# A nanobody against a Frankiaceae metal dependent phosphohydrolase

A proline, set in a loop just beyond a pair of acidic residues, marked the binding site on the target, a metal dependent phosphohydrolase from Frankiaceae. All structures and binding outcomes described here came from computational prediction, not experiment.

Target sequence: MRPEPGIAATESFAAEMHAGQLDKAGEEYIGHPLRVCATVGRTAAAAGVDPVHAQLAALLHDVVEDTPVTLANLAERGYSPQVVATVDALTKRPEEPVRDYLARVAADPAAVVVKHADMADNSDPVRLGRLPAEEADRLTRRYVARRAMLDELVVERAATPPGRHGSG

Starting nanobody: QVQLVESGGGLVQVGGSLRLSCVVSGSIFSIFLMGWYRQAPGKRREMVADISINGLTNYAGSVKGRFTISRDNAKKTSYLQMNNVKPEDTGVYYCRLKNHDDYWGQGTQVTVSS

Residues are numbered sequentially along each chain, not by an antibody scheme. At the start, the binder's CDR2 gathered around that proline, the target's Pro68. CDR1 lay mainly along target residues Gln21 to Lys24, CDR3 formed salt bridges, and the framework met the target's Pro94 and Glu95. Each round made replacements in the binder and was compared with the template, the best design up to then.

Round 1. Thr57 to Val in CDR2, with Arg96 to Thr in CDR3, was predicted to be harmful. Position 57 grazed the target's Pro68 either way, but Thr96 lost the arginine's faint contact with Pro94. The binder's Lys98 also lost its salt bridges to Glu65 and Asp66, a plausible cost that could not be assigned to either replacement. The starting design remained the template.

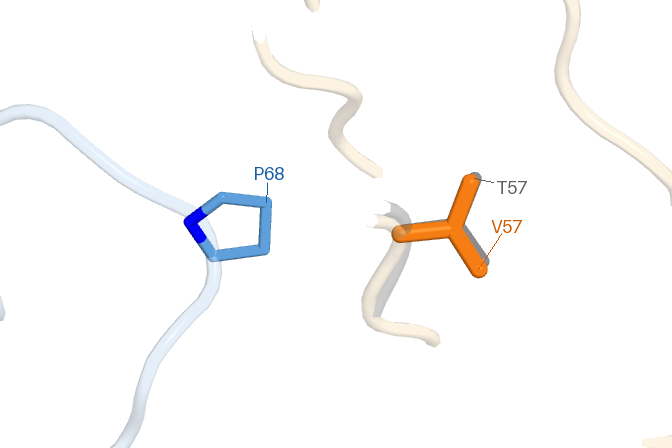
Thr57 to Val near the target's Pro68, with the old side chain gray, the new one orange and target residues blue. These views use one predicted model apiece and draw its polar contacts as dashes; the discussion ignores those that don't recur across predictions.

Round 2. With Asp102 to Glu in CDR3, predicted affinity rose. The aspartate had only brushed the target's Pro94, whereas the glutamate rested against it and hydrogen-bonded to the backbone of Glu95. The extra methylene probably brought the carboxylate within reach. The binder's Leu33 also gained contact with Asp66, and its Trp104 with Glu95. This design became the template.

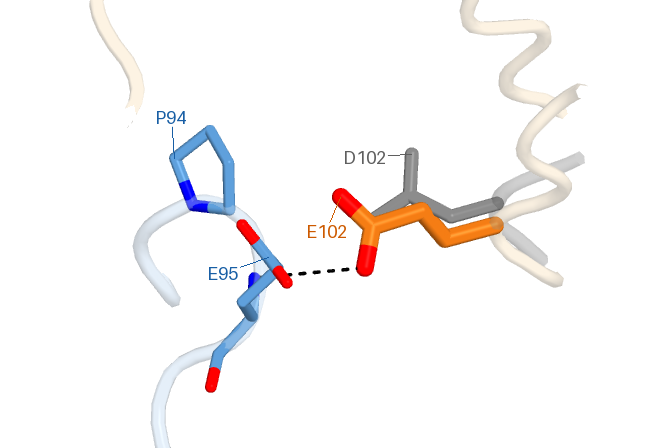
Asp102 to Glu beside the target's Pro94 and Glu95.

Round 3. Ser52 to Gly in CDR2 and His100 to Glu in CDR3 together improved the modelled interface. Glu100 kept the histidine's contacts with the target's Asp23, Lys24 and Tyr29 and added a hydrogen bond to the Lys24 backbone, for which a carboxylate is a good acceptor. Gly52 touched Pro68 more lightly than serine had, and the binder's Asn54 lost its hydrogen bond to the Glu16 backbone. Neither replacement could be credited alone, and both entered the template.

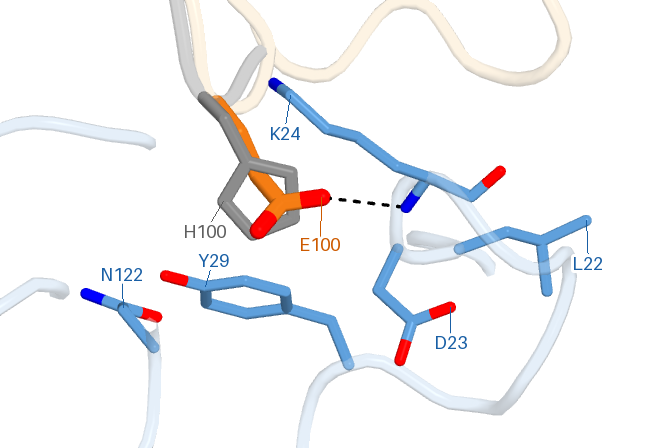
His100 to Glu near the target's Asp23, Lys24 and Tyr29.

Round 4. Gly52 to Leu and Leu56 to Ile, both in CDR2, were expected to hurt considerably. Leu52 lay against the target's Thr67 and Pro68, where glycine had made little contact, and Ile56 added Met17 to the old contact with Pro68. These gains did not explain the result, though the extra bulk may have crowded the loop. The template was kept.

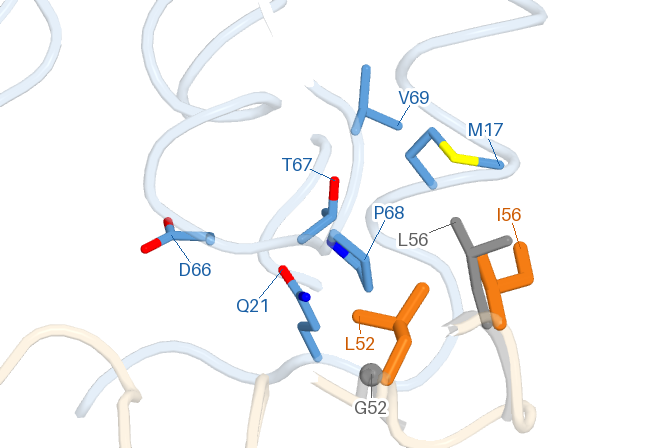
Gly52 to Leu and Leu56 to Ile around the target's Met17, Thr67 and Pro68.

Round 5. Thr57 to Ser in CDR2 was predicted to be harmless but brought no gain. Both side chains only skimmed the target's Pro68, so the lost methyl group apparently did little. The template retained threonine.

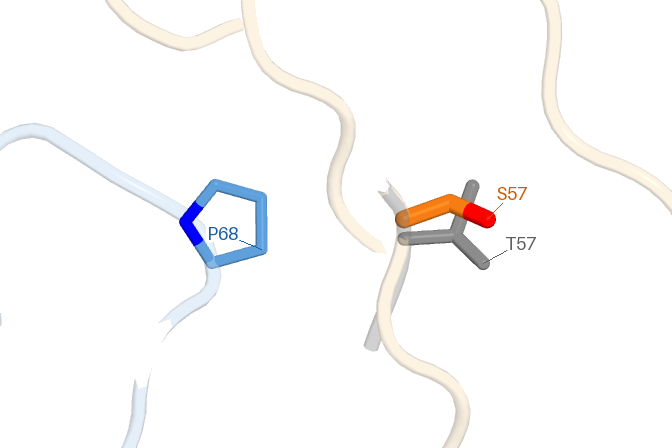
Thr57 to Ser near the target's Pro68.

Round 6. Predicted affinity held level after Asp50 to Val in CDR2. Valine leaned on the target's Pro68 as aspartate had, suggesting that this contact with a nonpolar ring needed no charge. Aspartate stayed in the template.

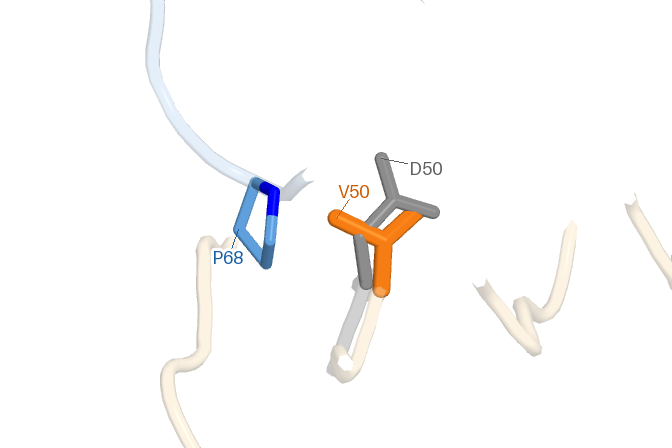
Asp50 to Val against the target's Pro68.

Round 7. Ile51 to Thr in CDR2, with Arg96 to Asn in CDR3, made predicted affinity fall steeply. The variant could not be placed reliably, so its contacts were unknown. In the template, Ile51 was marginal to the target's Pro68, while Arg96 lay against Pro94. Asparagine may have been too short for that contact, or threonine may have unsettled CDR2. Neither was retained.

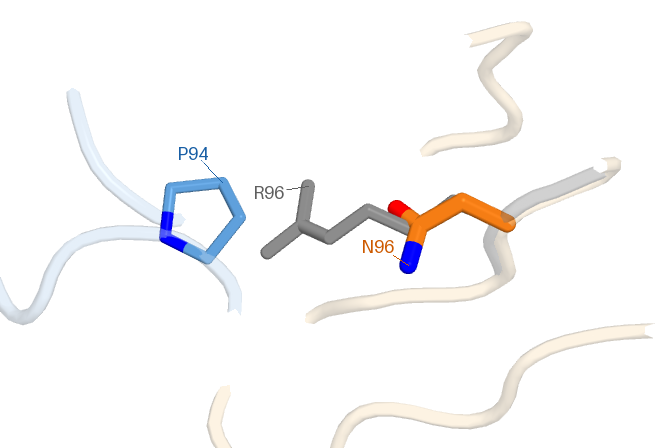
Arg96 to Asn near the target's Pro94, with the variant superimposed on the template's pose.

Round 8. Arg96 to Lys and Lys98 to Ile, both in CDR3, were predicted to be very harmful. No dependable binding arrangement emerged. Lysine preserved the charge that Arg96 had carried beside the target's Pro94, but isoleucine could not reproduce the salt bridges from Lys98 to Glu65 and Asp66. That was a likely cause, though not an isolated one, and the template stood.

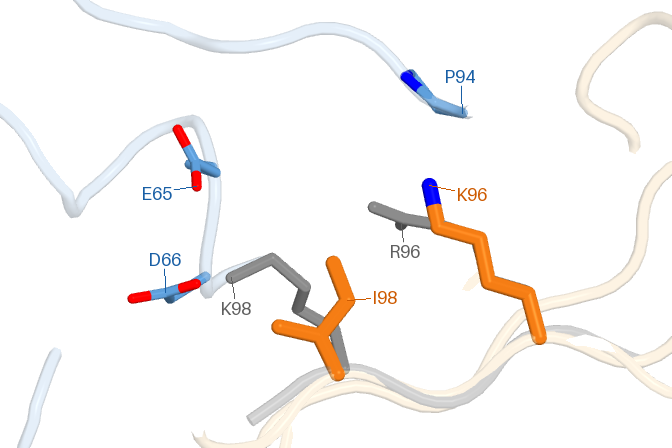
Arg96 to Lys and Lys98 to Ile near the target's Glu65, Asp66 and Pro94, overlaid on the template's pose.

Round 9. After Leu33 to Phe in CDR1 and Gly52 to Gln in CDR2, predicted affinity decreased sharply. Leu33 had fitted against the target's Asp66, Thr67 and Pro68, with Gly52 close to the same proline. Larger side chains may have overfilled this space, but the variant's position was too uncertain to tell. Both were discarded.

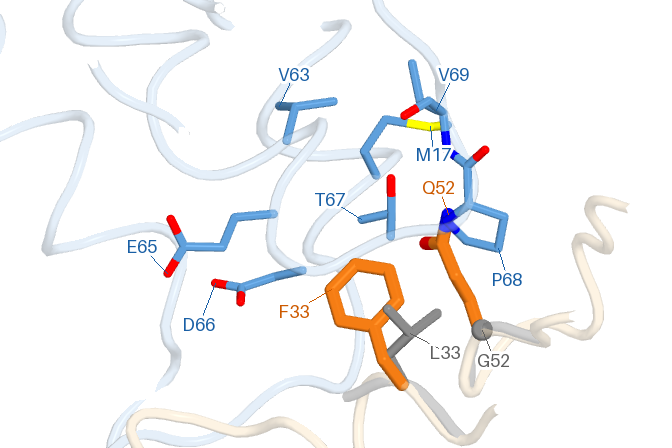
Leu33 to Phe and Gly52 to Gln near the target's Asp66, Thr67 and Pro68, overlaid on the template's pose.

Round 10. The modelled interface deteriorated greatly with Asp50 to Ser in CDR2 and Glu100 to Val in CDR3. The nanobody bound in a different orientation. Ser50 left the target's Pro68 and only grazed Asp66. Val100 touched Lys24 and Leu139, giving up Asp23, Tyr29 and the backbone hydrogen bond, which its nonpolar side chain could not make. Either replacement might have caused the shift, and neither was kept.

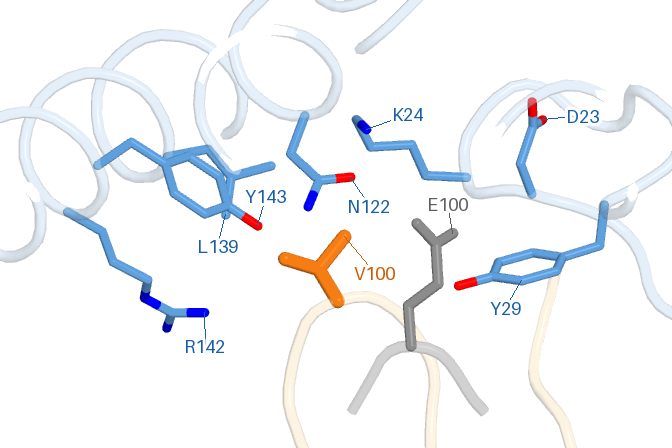
Glu100 to Val among the target's Asp23, Lys24, Tyr29 and Leu139.

Round 11. Glu102 to Tyr in CDR3 was expected to hurt. The tyrosine touched the target's Glu65 and Pro94 and exchanged the hydrogen bond to the Glu95 backbone for bonds to Glu65 and the Lys92 backbone. Meanwhile the binder's Arg96 lost Pro94, Trp104 lost Glu95, and Asp101 lost its salt bridge to Arg142. The ring seemed to gain its contacts at its neighbors' expense, and glutamate remained.

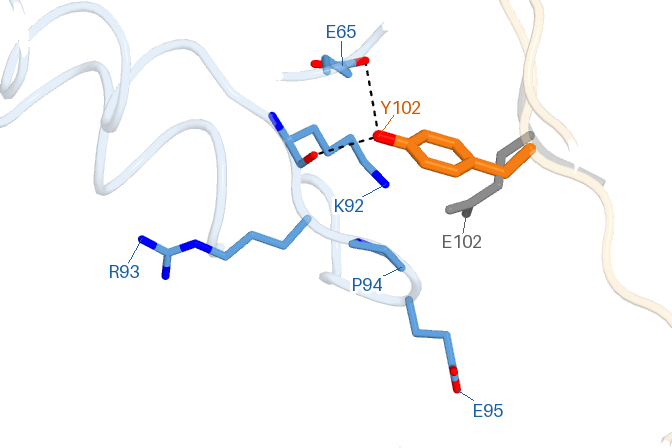
Glu102 to Tyr among the target's Glu65, Lys92, Pro94 and Glu95.

Round 12. Phe32 to Thr in CDR1, with Glu102 to Gln in CDR3, lowered predicted affinity severely. The phenyl ring had spanned the target's Gln21, Leu22, Tyr29 and Asp66, whereas the small threonine reached only Gln21. Gln102 lost the bond to the Glu95 backbone and merely skirted Pro94 and Glu95. The binder's Ser30 also lost Leu22, and Arg96 lost Pro94. Both regions appeared to loosen, and the template was unchanged.

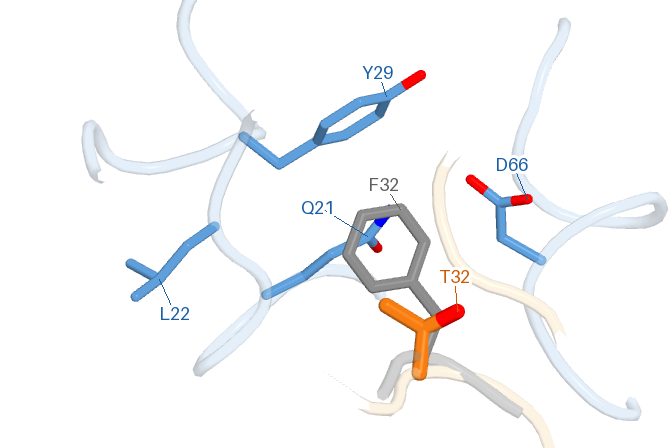
Phe32 to Thr near the target's Gln21, Leu22, Tyr29 and Asp66.

Round 13. Leu33 to Val in CDR1 and Glu102 to Leu in CDR3 were predicted to be strongly harmful. The shorter valine kept the target's Asp66 and Thr67 but missed Pro68. Leu102, unable to hydrogen-bond through its side chain, made no lasting contact. The binder's Tyr37 and Arg96 lost Pro94, and Arg45 lost its salt bridge to Glu95. New contacts from its Phe29 to Asp23 and Lys24 apparently did not compensate, and the pair was dropped.

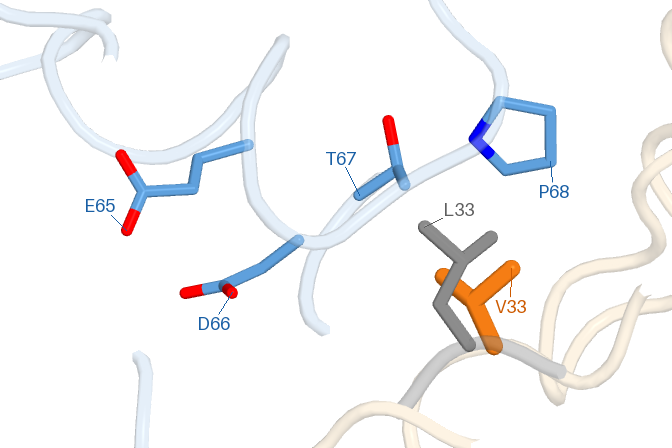
Leu33 to Val beside the target's Asp66, Thr67 and Pro68.

Round 14. Predicted affinity fell far with Leu33 to Arg in CDR1 and Gly52 to Arg in CDR2. No trustworthy complex was obtained. Although the target's Glu65 and Asp66 offered opposite charge, the arginines were probably too large for the space leucine and glycine had occupied by Pro68. The template stayed.

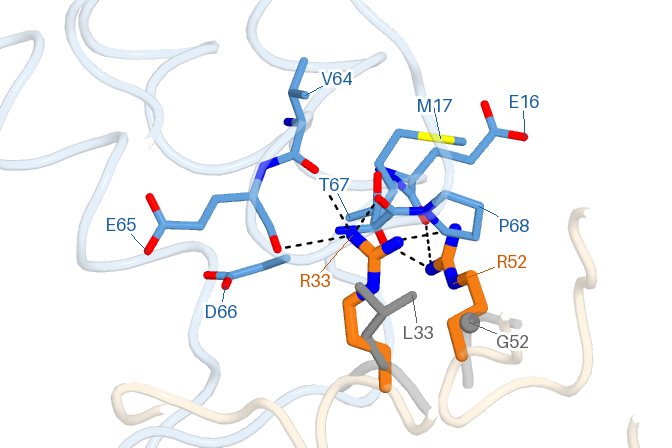
Leu33 to Arg and Gly52 to Arg near the target's Glu65, Asp66, Thr67 and Pro68.

Round 15. Gly52 to Thr in CDR2, with Glu102 to Tyr in CDR3, was expected to hurt badly. The variant's placement, and thus its contacts, remained uncertain. Tyr102 alone had cost the bond to the target's Glu95 but had been less damaging, suggesting that a branched residue beside Pro68 added to the harm. Neither was adopted.

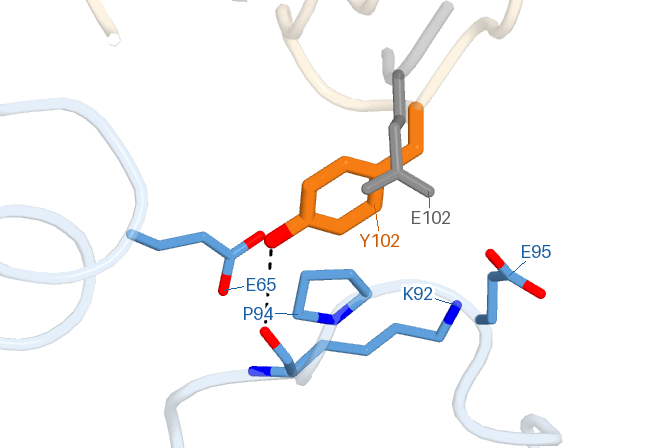
Glu102 to Tyr near the target's Glu65, Lys92, Pro94 and Glu95.

Round 16. Phe32 to Tyr in CDR1 and Glu100 to Asn in CDR3 left predicted affinity essentially unchanged. Tyr32 preserved the ring's contacts and added a hydrogen bond to the target's Leu22 backbone. Asn100 still touched Lys24 but lost its backbone bond, along with Asp23 and Tyr29, while the binder's Phe29 gained Asp23 and Lys24. Gains and losses may have cancelled, and the template was retained.

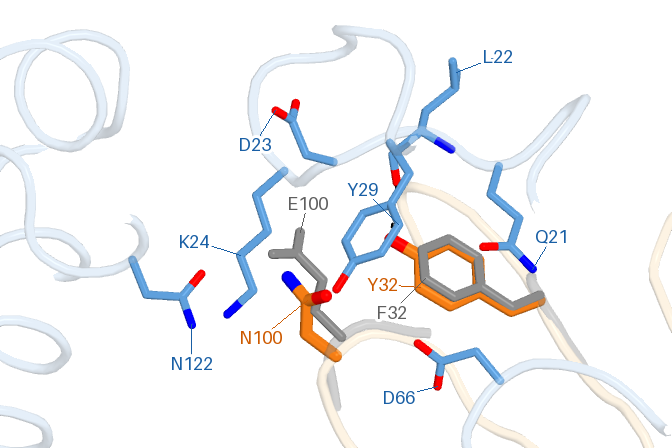
Phe32 to Tyr and Glu100 to Asn near the target's Leu22, Asp23, Lys24 and Tyr29.

The best design was that of round 3, carrying Ser52 to Gly, His100 to Glu and Asp102 to Glu. Its interface was modelled with confidence, and its predicted affinity was far above that of the start.

Final nanobody: QVQLVESGGGLVQVGGSLRLSCVVSGSIFSIFLMGWYRQAPGKRREMVADIGINGLTNYAGSVKGRFTISRDNAKKTSYLQMNNVKPEDTGVYYCRLKNEDEYWGQGTQVTVSS

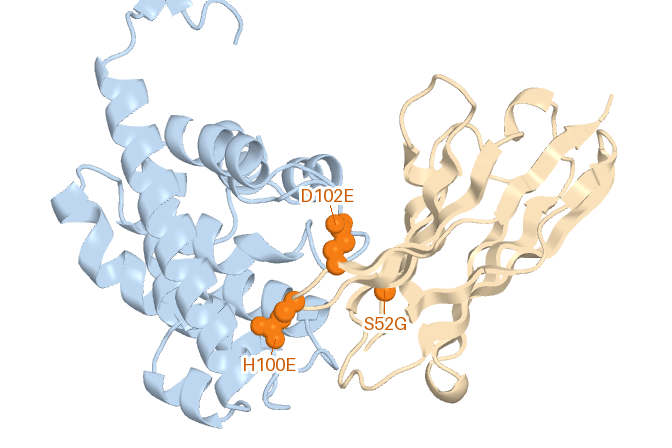
The final complex, with the target pale blue, the binder pale orange and side chains that differ from the start as orange spheres.

For this target, the predictions favored glutamate at binder position 102, long enough to reach the Glu95 backbone, with the binder's Tyr37, Arg45, Arg96 and Trp104 gathered at Pro94 and Glu95. They favored lysine at 98 opposite the target's Glu65 and Asp66, and kept aspartate at 101 opposite Lys24 and Arg142. A polar residue, glutamate in the best design, suited position 100, and an aromatic ring at 32 covered the target's Leu22 and Tyr29. Around the target's Pro68, they favored leucine at 33 and a very small residue at 52, while tolerating valine at 50 and serine at 57. They argued against bulk at 52, substitutes for Leu33, Arg96 or Lys98, and aromatic or greasy residues at 102, although most of this evidence came from paired replacements.